Mutating a minibinder against dihydropteroate synthase

The target was dihydropteroate synthase from Gammaproteobacteria, or possibly just one domain of it.

Target sequence: MQLISLPKQILQCGQLQLDLSQPHVMGILNVTPESFSDGGKHNQLDQAVDHALSMIEQGATIIDIGGESTRPGASEVAVEEEVRRVVPVVEALSHHNIILSIDTSQPEVIRAAKAAGAHIWND

Starting binder, 82 residues: QSRMALILSVPVPVGDGTYYFVVVAPIDLPGLGSLTAEEIAEALRDELAEAVRELRESPERGAVELDADAFRDAIRRVLARR

This is the structural model for those sequences.
Amino acid sequence: MQLISLPKQILQCGQLQLDLSQPHVMGILNVTPESFSDGGKHNQLDQAVDHALSMIEQGATIIDIGGESTRPGASEVAVEEEVRRVVPVVEALSHHNIILSIDTSQPEVIRAAKAAGAHIWND
Amino acid sequence: QSRMALILSVPVPVGDGTYYFVVVAPIDLPGLGSLTAEEIAEALRDELAEAVRELRESPERGAVELDADAFRDAIRRVLARR
């Protein structure tokens, strides 16, 4: 569990505002091949989007997108592959008025995701 | 597979200013997203008060270890009453 100090309670996320004076629910979306039942084939993007929309319907106000597994023993992923997994999902979700957080340790991934419409870097 | 985390902001007076400490609690409970902010704040009142007290006693620390199990149990009790 992490604690991060912020200078103010409201974070501007494009045209959206994140009011941190209230609790929020973050939906965690892993876009790795092992996270999909069909092995990451043609409908992987559609499955990710449907999953995120389901979490929004369940009350999530933030979707946190990760292209590299955080599980112990998970393989490292090349930056180019991480971008390829994350950016299409960000583009698809950017039209849904939802705050998008990117779970990455790679500055290149967050730059590409922010260009596609992401708002928060979750490092 | 759906996984959820609770995001909380804890205001802490430090000197003549206020810092906002953001807590990310991985609480994977069915129905968490159906709770209002008021329900979550009431459920976690004691845990948040303890966190504020600890931050005030050692504000120079960059992190405070929180009892994630206590947070989870408090939320579970509220969900069970619905």

Nothing here was measured in a lab: every structure was computed, and every effect on binding is a prediction.

Candidate 1. We began with G33S, in a loop of the binder. Each candidate was compared with the parent sequence, meaning the best design up to that point, which here was the starting binder. That binder had no reliable placement on the target, so G33 had no contacts to speak of. Predicted affinity stayed about the same. With serine the placement was still uncertain, which left us little to interpret, and the glycine was kept.

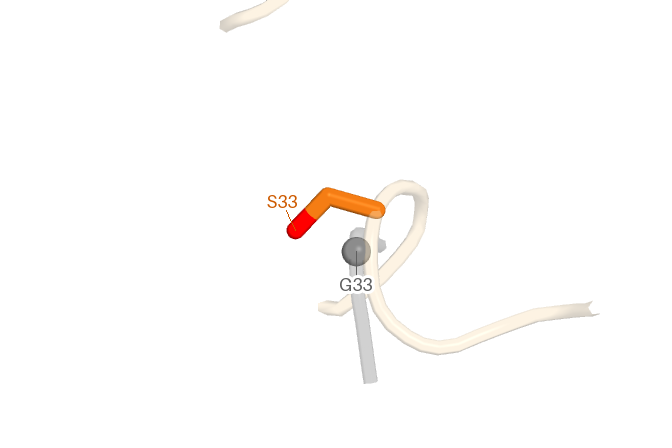
G33S is shown with no target residue near enough to draw; in the close-ups, old side chains are gray, new ones orange and target residues blue. Throughout, dashed lines are the polar contacts of just the one model drawn; the text goes by what most predictions agree on, which may be fewer bonds.

Candidate 2. Next came L8F, in the binder's first strand, where the leucine likewise had no dependable contacts. Predicted affinity increased. The binder now settled into a defined position, with F8 lying against the target's P23. Aromatic rings pair well with proline, whose ring can sit against their flat face, so the phenylalanine may have supplied an anchor that leucine could not. L8F became part of the parent sequence.

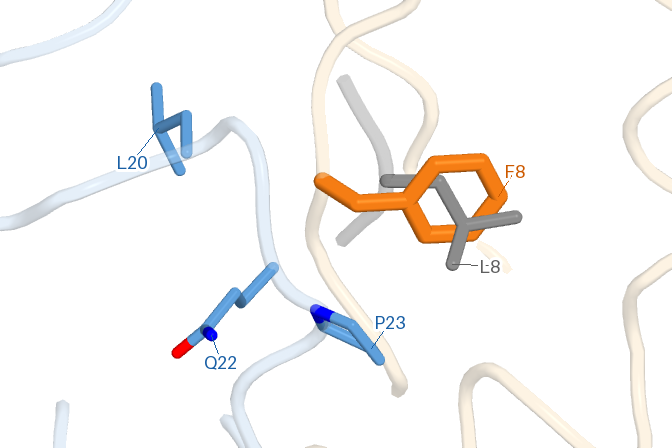
L8F is shown with target residues L20, Q22 and P23.

Candidate 3. L32G removed the side chain from a binder loop residue that had rested on the target's V25. The result was a decrease in predicted affinity, and the binder could no longer be placed with confidence. Glycine has nothing to cover a valine with, and it also gives the backbone more freedom. The loss of a nonpolar contact, a looser loop, or both could have been responsible. The parent sequence kept its leucine.

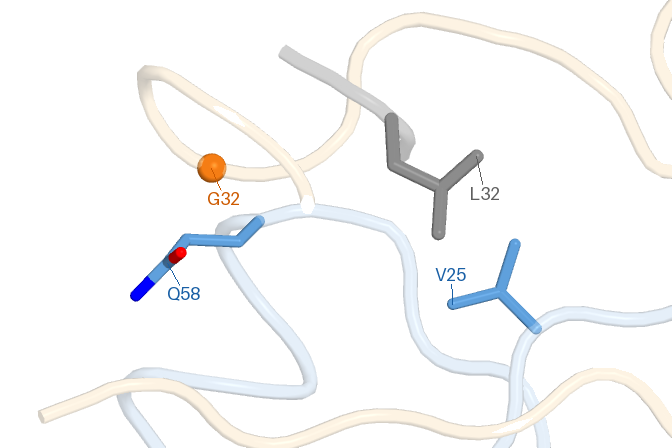
L32G is shown with target residues V25 and Q58.

Candidate 4. Two mutations came together in Q1M+F8Y. Q1, at the binder's N-terminus, had made no lasting contact with the target, while F8 had been sitting on the target's P23. Predicted affinity decreased sharply, and the complex lost its defined arrangement. It is tempting to blame the tyrosine: it adds a hydroxyl to a ring at the interface, and that group needs both room and a hydrogen-bonding partner. But neither mutation was tried alone, so this remained a suspicion. Both were discarded.

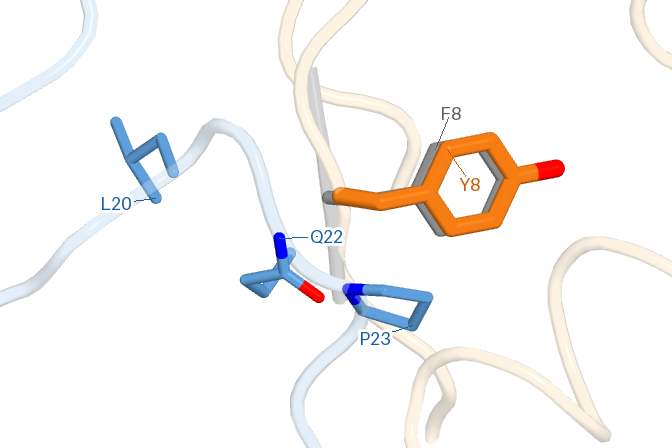
F8Y is shown with target residues L20, Q22 and P23.

Candidate 5. E50R reversed a charge in the binder's first helix, at a glutamate that had no regular partner on the target. There was essentially no change in predicted affinity. The arginine found no steady partner either. Both side chains are comfortable in water, and the sign of the charge probably mattered little this far from the target. The parent sequence stayed as it was.

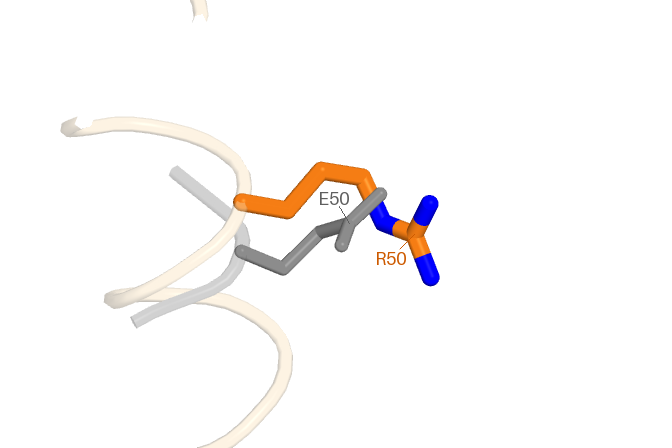
E50R is shown, with no target residue close enough to be drawn.

Candidate 6. With A5M we returned to the binder's first strand. A5 had formed a backbone-to-backbone hydrogen bond with the target's M26, the kind of bond that joins neighboring strands in a sheet. Predicted affinity held about level. The methionine preserved that bond and added side-chain contacts with the target's M26 and I28. Elsewhere, binder I27 reached target V25, binder A63 reached target I4, and binder G62 made a backbone bond to target S5, but binder I40 and A41 both came away from target P23. So there was room for a longer nonpolar side chain, though the gains and losses may have canceled. The mutation was not adopted.

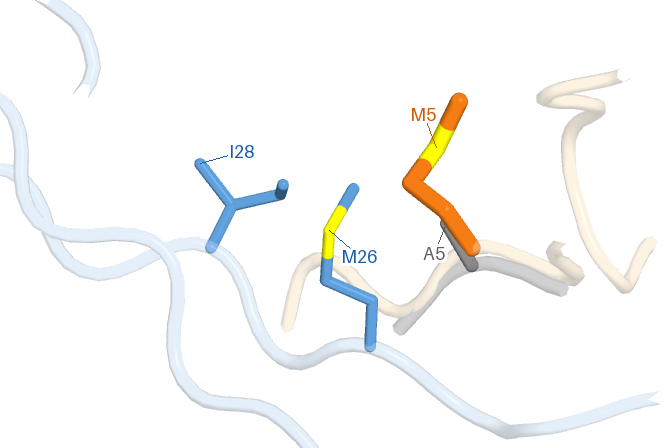
A5M is shown with target residues M26 and I28.

Candidate 7. V23F put an aromatic ring into the binder's second strand, where the valine had only grazed the target's M1. Here predicted affinity hardly moved. The phenylalanine did lie against the target's M1 and L3, a reasonable chemical match, yet the extra contact brought no clear benefit. One possible reason is that these residues, at the very start of the target chain, are too mobile to make a firm pocket. V23 was retained.

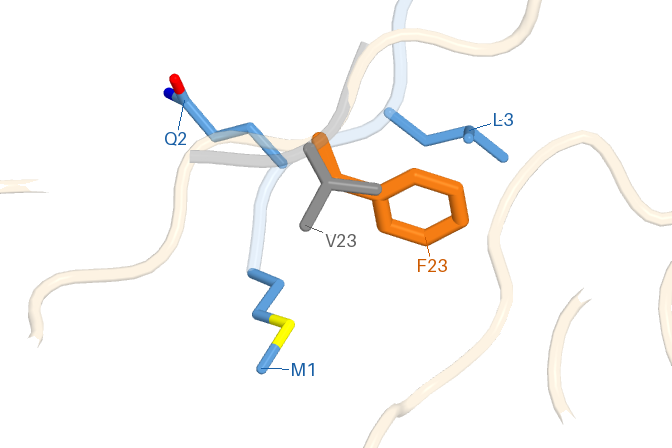
V23F is shown with target residues M1, Q2 and L3.

Candidate 8. V64I added one carbon to a binder loop residue that had leaned on the target's L3. The change left predicted affinity much where it was. The isoleucine only brushed the target's M1 and L3, so the larger side chain actually made a lighter contact. Since that loosening cost nothing evident, this position was probably contributing little, and the parent sequence was unchanged.

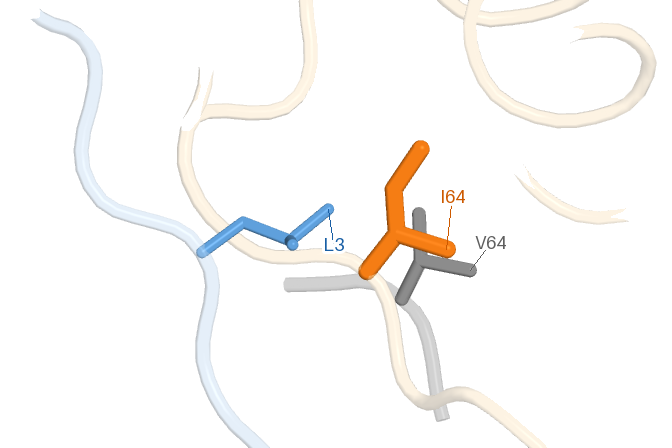
V64I is shown with target residue L3.

Candidate 9. I7L+L66V exchanged two aliphatic side chains for close relatives. In the binder's first strand, I7 had touched the target's L20, H24 and M26 and made a backbone hydrogen bond with H24. L66, in a binder loop, had rested on the target's M1. Together they made no appreciable difference to predicted affinity. L7 kept the backbone bond and the contact with L20, while its side chain traded H24 and M26 for the target's I62. V66 still reached M1, and binder A41 lost touch with target P23. Preserving the strand pairing and the nonpolar character was apparently enough, though opposing effects could not be excluded. Neither mutation was carried forward.

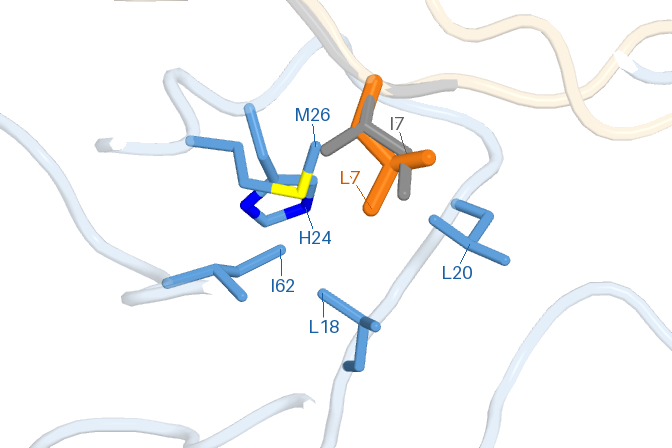
I7L is shown with target residues L18, L20, H24, M26 and I62.

Candidate 10. F21D replaced a large nonpolar ring with a small acid in the binder's second strand. The phenylalanine had been lying on the target's L3. This time predicted affinity increased. D21 formed a hydrogen bond with the target's S5, and the surrounding interface shifted: binder Y19 now lay against target L6 and P7, and binder I7 reached target I62, although binder S9 gave up a backbone-to-backbone bond with target L20. A carboxylate is a good partner for serine, and a directional bond may have positioned the strand better than the ring had. F21D joined L8F in the parent sequence.

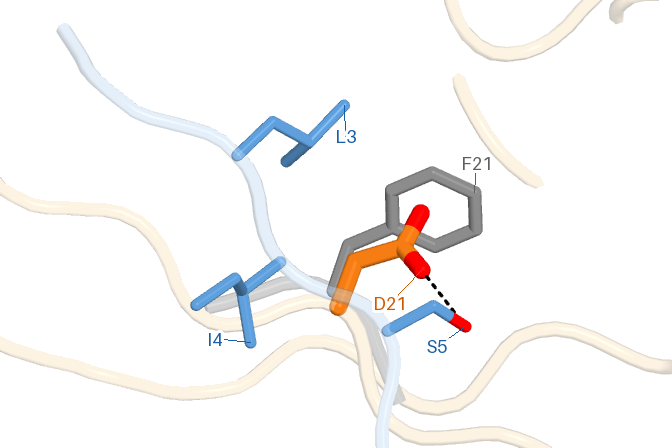
F21D is shown with target residues L3, I4 and S5.

Candidate 11. A5E also introduced an acid, now in the binder's first strand, at the alanine whose backbone was bonded to the target's M26. A large decrease in predicted affinity followed, with no dependable placement remaining. Remember that methionine had been tolerated here, albeit in an earlier parent sequence, so length alone was an unlikely explanation. More probably the trouble was a charge next to the target's nonpolar M26 and I28, where a carboxylate would shed water and get little in return. The alanine stayed.

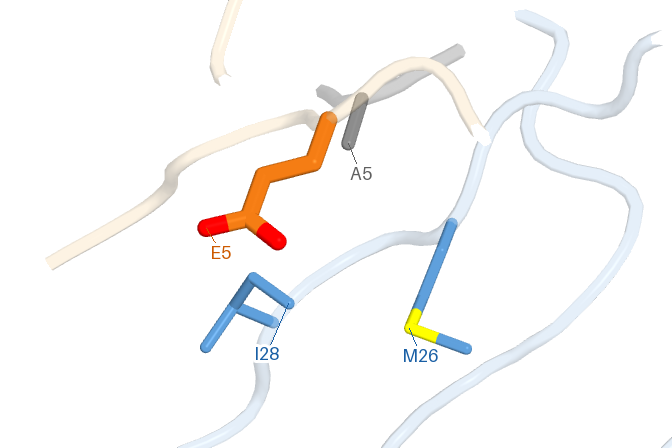
A5E is shown with target residues M26 and I28.

Candidate 12. R45M took a positive charge off the binder's first helix, at an arginine that had no persistent contact with the target. Predicted affinity fell steeply, and the binder's position became uncertain. The interface contacts did not explain this. The arginine may have helped hold the binder's own fold together, but that is only a guess. The mutation was dropped.

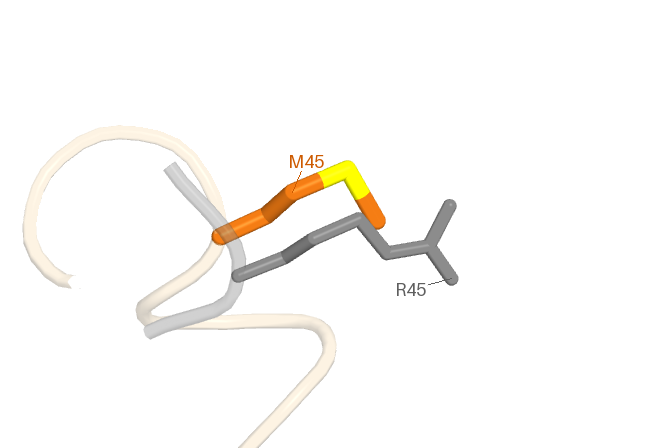
R45M is shown, with no target residue lying close enough to draw.

Candidate 13. Y20D changed a well-connected residue in the binder's second strand. Y20 had made a backbone hydrogen bond with the target's L6 and lain along the target's P7, K8 and Q9. The mutation brought a large decrease in predicted affinity, and no reliable arrangement of the two chains emerged. Aspartate might in principle pair with a nearby lysine, but it is far too short to cover that stretch of loop. Either the missing ring or the new charge could have been at fault. Y20 was kept.

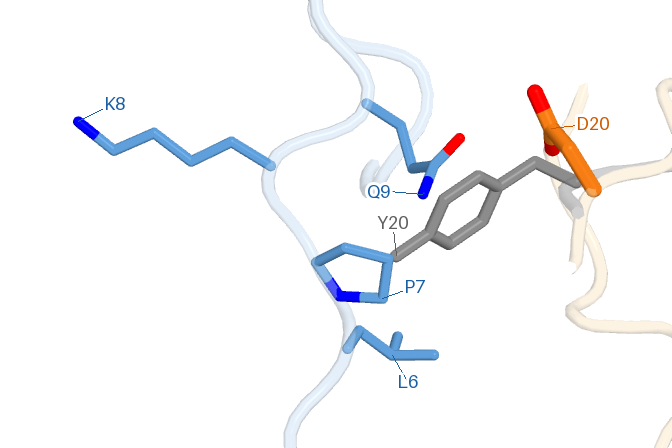
Y20D is shown with target residues L6, P7, K8 and Q9.

Candidate 14. Y20A offered a comparison at the same binder position, removing the ring that spanned the target's P7, K8 and Q9 without adding a charge. Predicted affinity again decreased greatly, and again the binder had no settled position. Alanine and aspartate both retain the backbone groups needed to bond with the target's L6, and what they both lack is the large aromatic side chain. That pointed to the tyrosine's broad contact with the loop as the likely requirement, so it remained in the parent sequence.

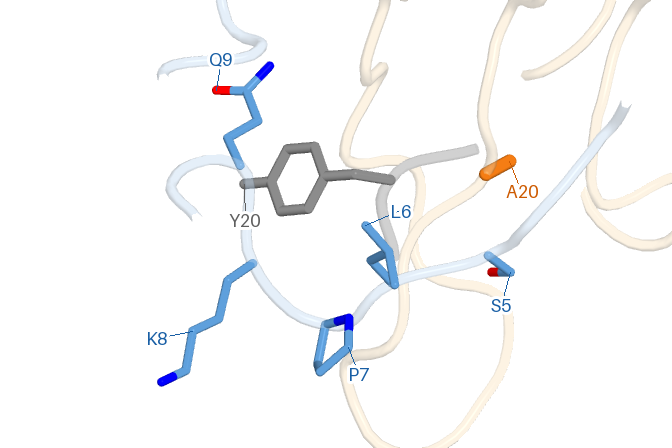
Y20A is shown with target residues S5, L6, P7, K8 and Q9.

Candidate 15. S9A+V22S altered both binder strands at once. S9, in the first, had hydrogen-bonded to the target's Q9 and to the backbone of target L20, which it also rested against. V22, in the second, had made a backbone bond with the target's I4 and nestled among target I4, L6 and L20. For this pair, predicted affinity dropped a long way, and the model could no longer place the binder reliably. One mutation removed a hydroxyl that had partners, and the other put a hydroxyl into a greasy cluster. Either could plausibly have done the damage, and their effects could not be separated. Neither was kept.

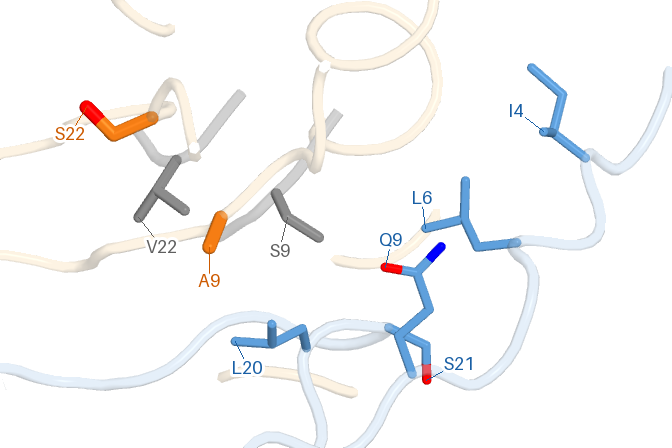
S9A+V22S is shown with target residues I4, L6, Q9, L20 and S21.

Candidate 16. Q1S+A41L combined a change at the binder's N-terminus with one in its first helix. In the current parent sequence, Q1 just skimmed the target's H51, and A41 touched the target's P23. Predicted affinity increased substantially. S1 made no steady contact, whereas L41 extended across the target's P23, H24 and V25. Around it, binder A37 met target V25, binder A5 settled against target M26, and the backbone of binder G33 hydrogen-bonded to target Q58. Some contacts went, too: the backbone bond from binder R3 to target I28, binder M4 on target M55, and binder I7 on target M26. A leucine covering more of this largely nonpolar patch is the natural explanation, but without either single mutant the gain belongs to the pair. Both were carried forward.

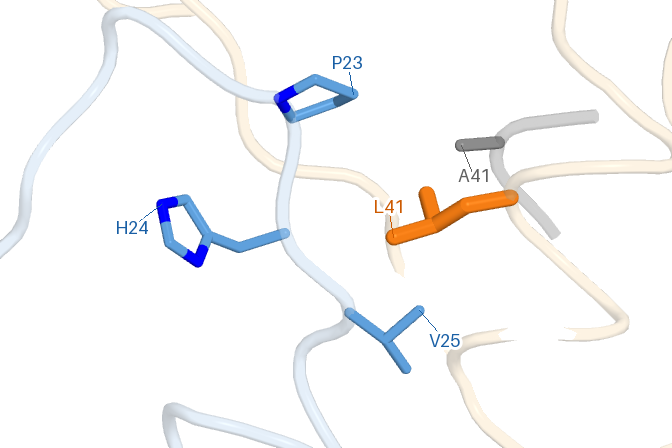
A41L is shown with target residues P23, H24 and V25.

That made candidate 16 the best design overall, differing from the start by Q1S+L8F+F21D+A41L. Its predicted affinity was far higher than the starting binder's, and its interface was modelled with confidence.

Final binder: SSRMALIFSVPVPVGDGTYYDVVVAPIDLPGLGSLTAEEILEALRDELAEAVRELRESPERGAVELDADAFRDAIRRVLARR

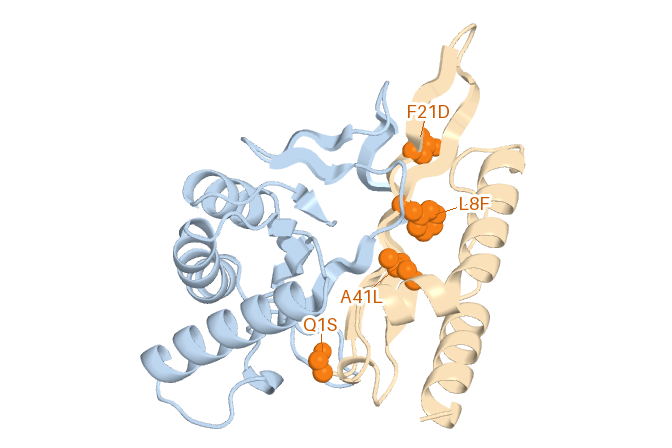
The whole final complex is shown with the target in pale blue, the binder in pale orange and the side chains that differ from the start as orange spheres.

So what did this target want from a binder? The predictions favored two strands pairing with its backbone. In the first, binder A5 and I7 bonded to target M26 and H24. In the second, binder Y20, V22 and V24 bonded along the target's N-terminal stretch, from L6 back to M1.

On that framework, they favored aromatic side chains against the target's prolines: phenylalanine at binder position 8 for P23, and tyrosine at 20 for P7 through Q9, with Y19 alongside. Nonpolar residues suited the target's P23 to V25 patch, notably binder L41, supported by A37 and I40, while binder V22 sat among target I4, L6 and L20. Small polar side chains were favored where they had partners, with binder D21 bonding to target Q2 and S5, and binder S9 to target Q9 and the backbone of L20.

The predictions argued against an acid at binder position 5, a small residue at 20, glycine at 32 and, for reasons the contacts left open, methionine in place of R45. Tyrosine at 8, alanine at 9 and serine at 22 deserve caution, although each was tested only within a pair. Extra bulk at binder positions 5, 23 and 64 brought no predicted gain, so more side chain was not in itself enough.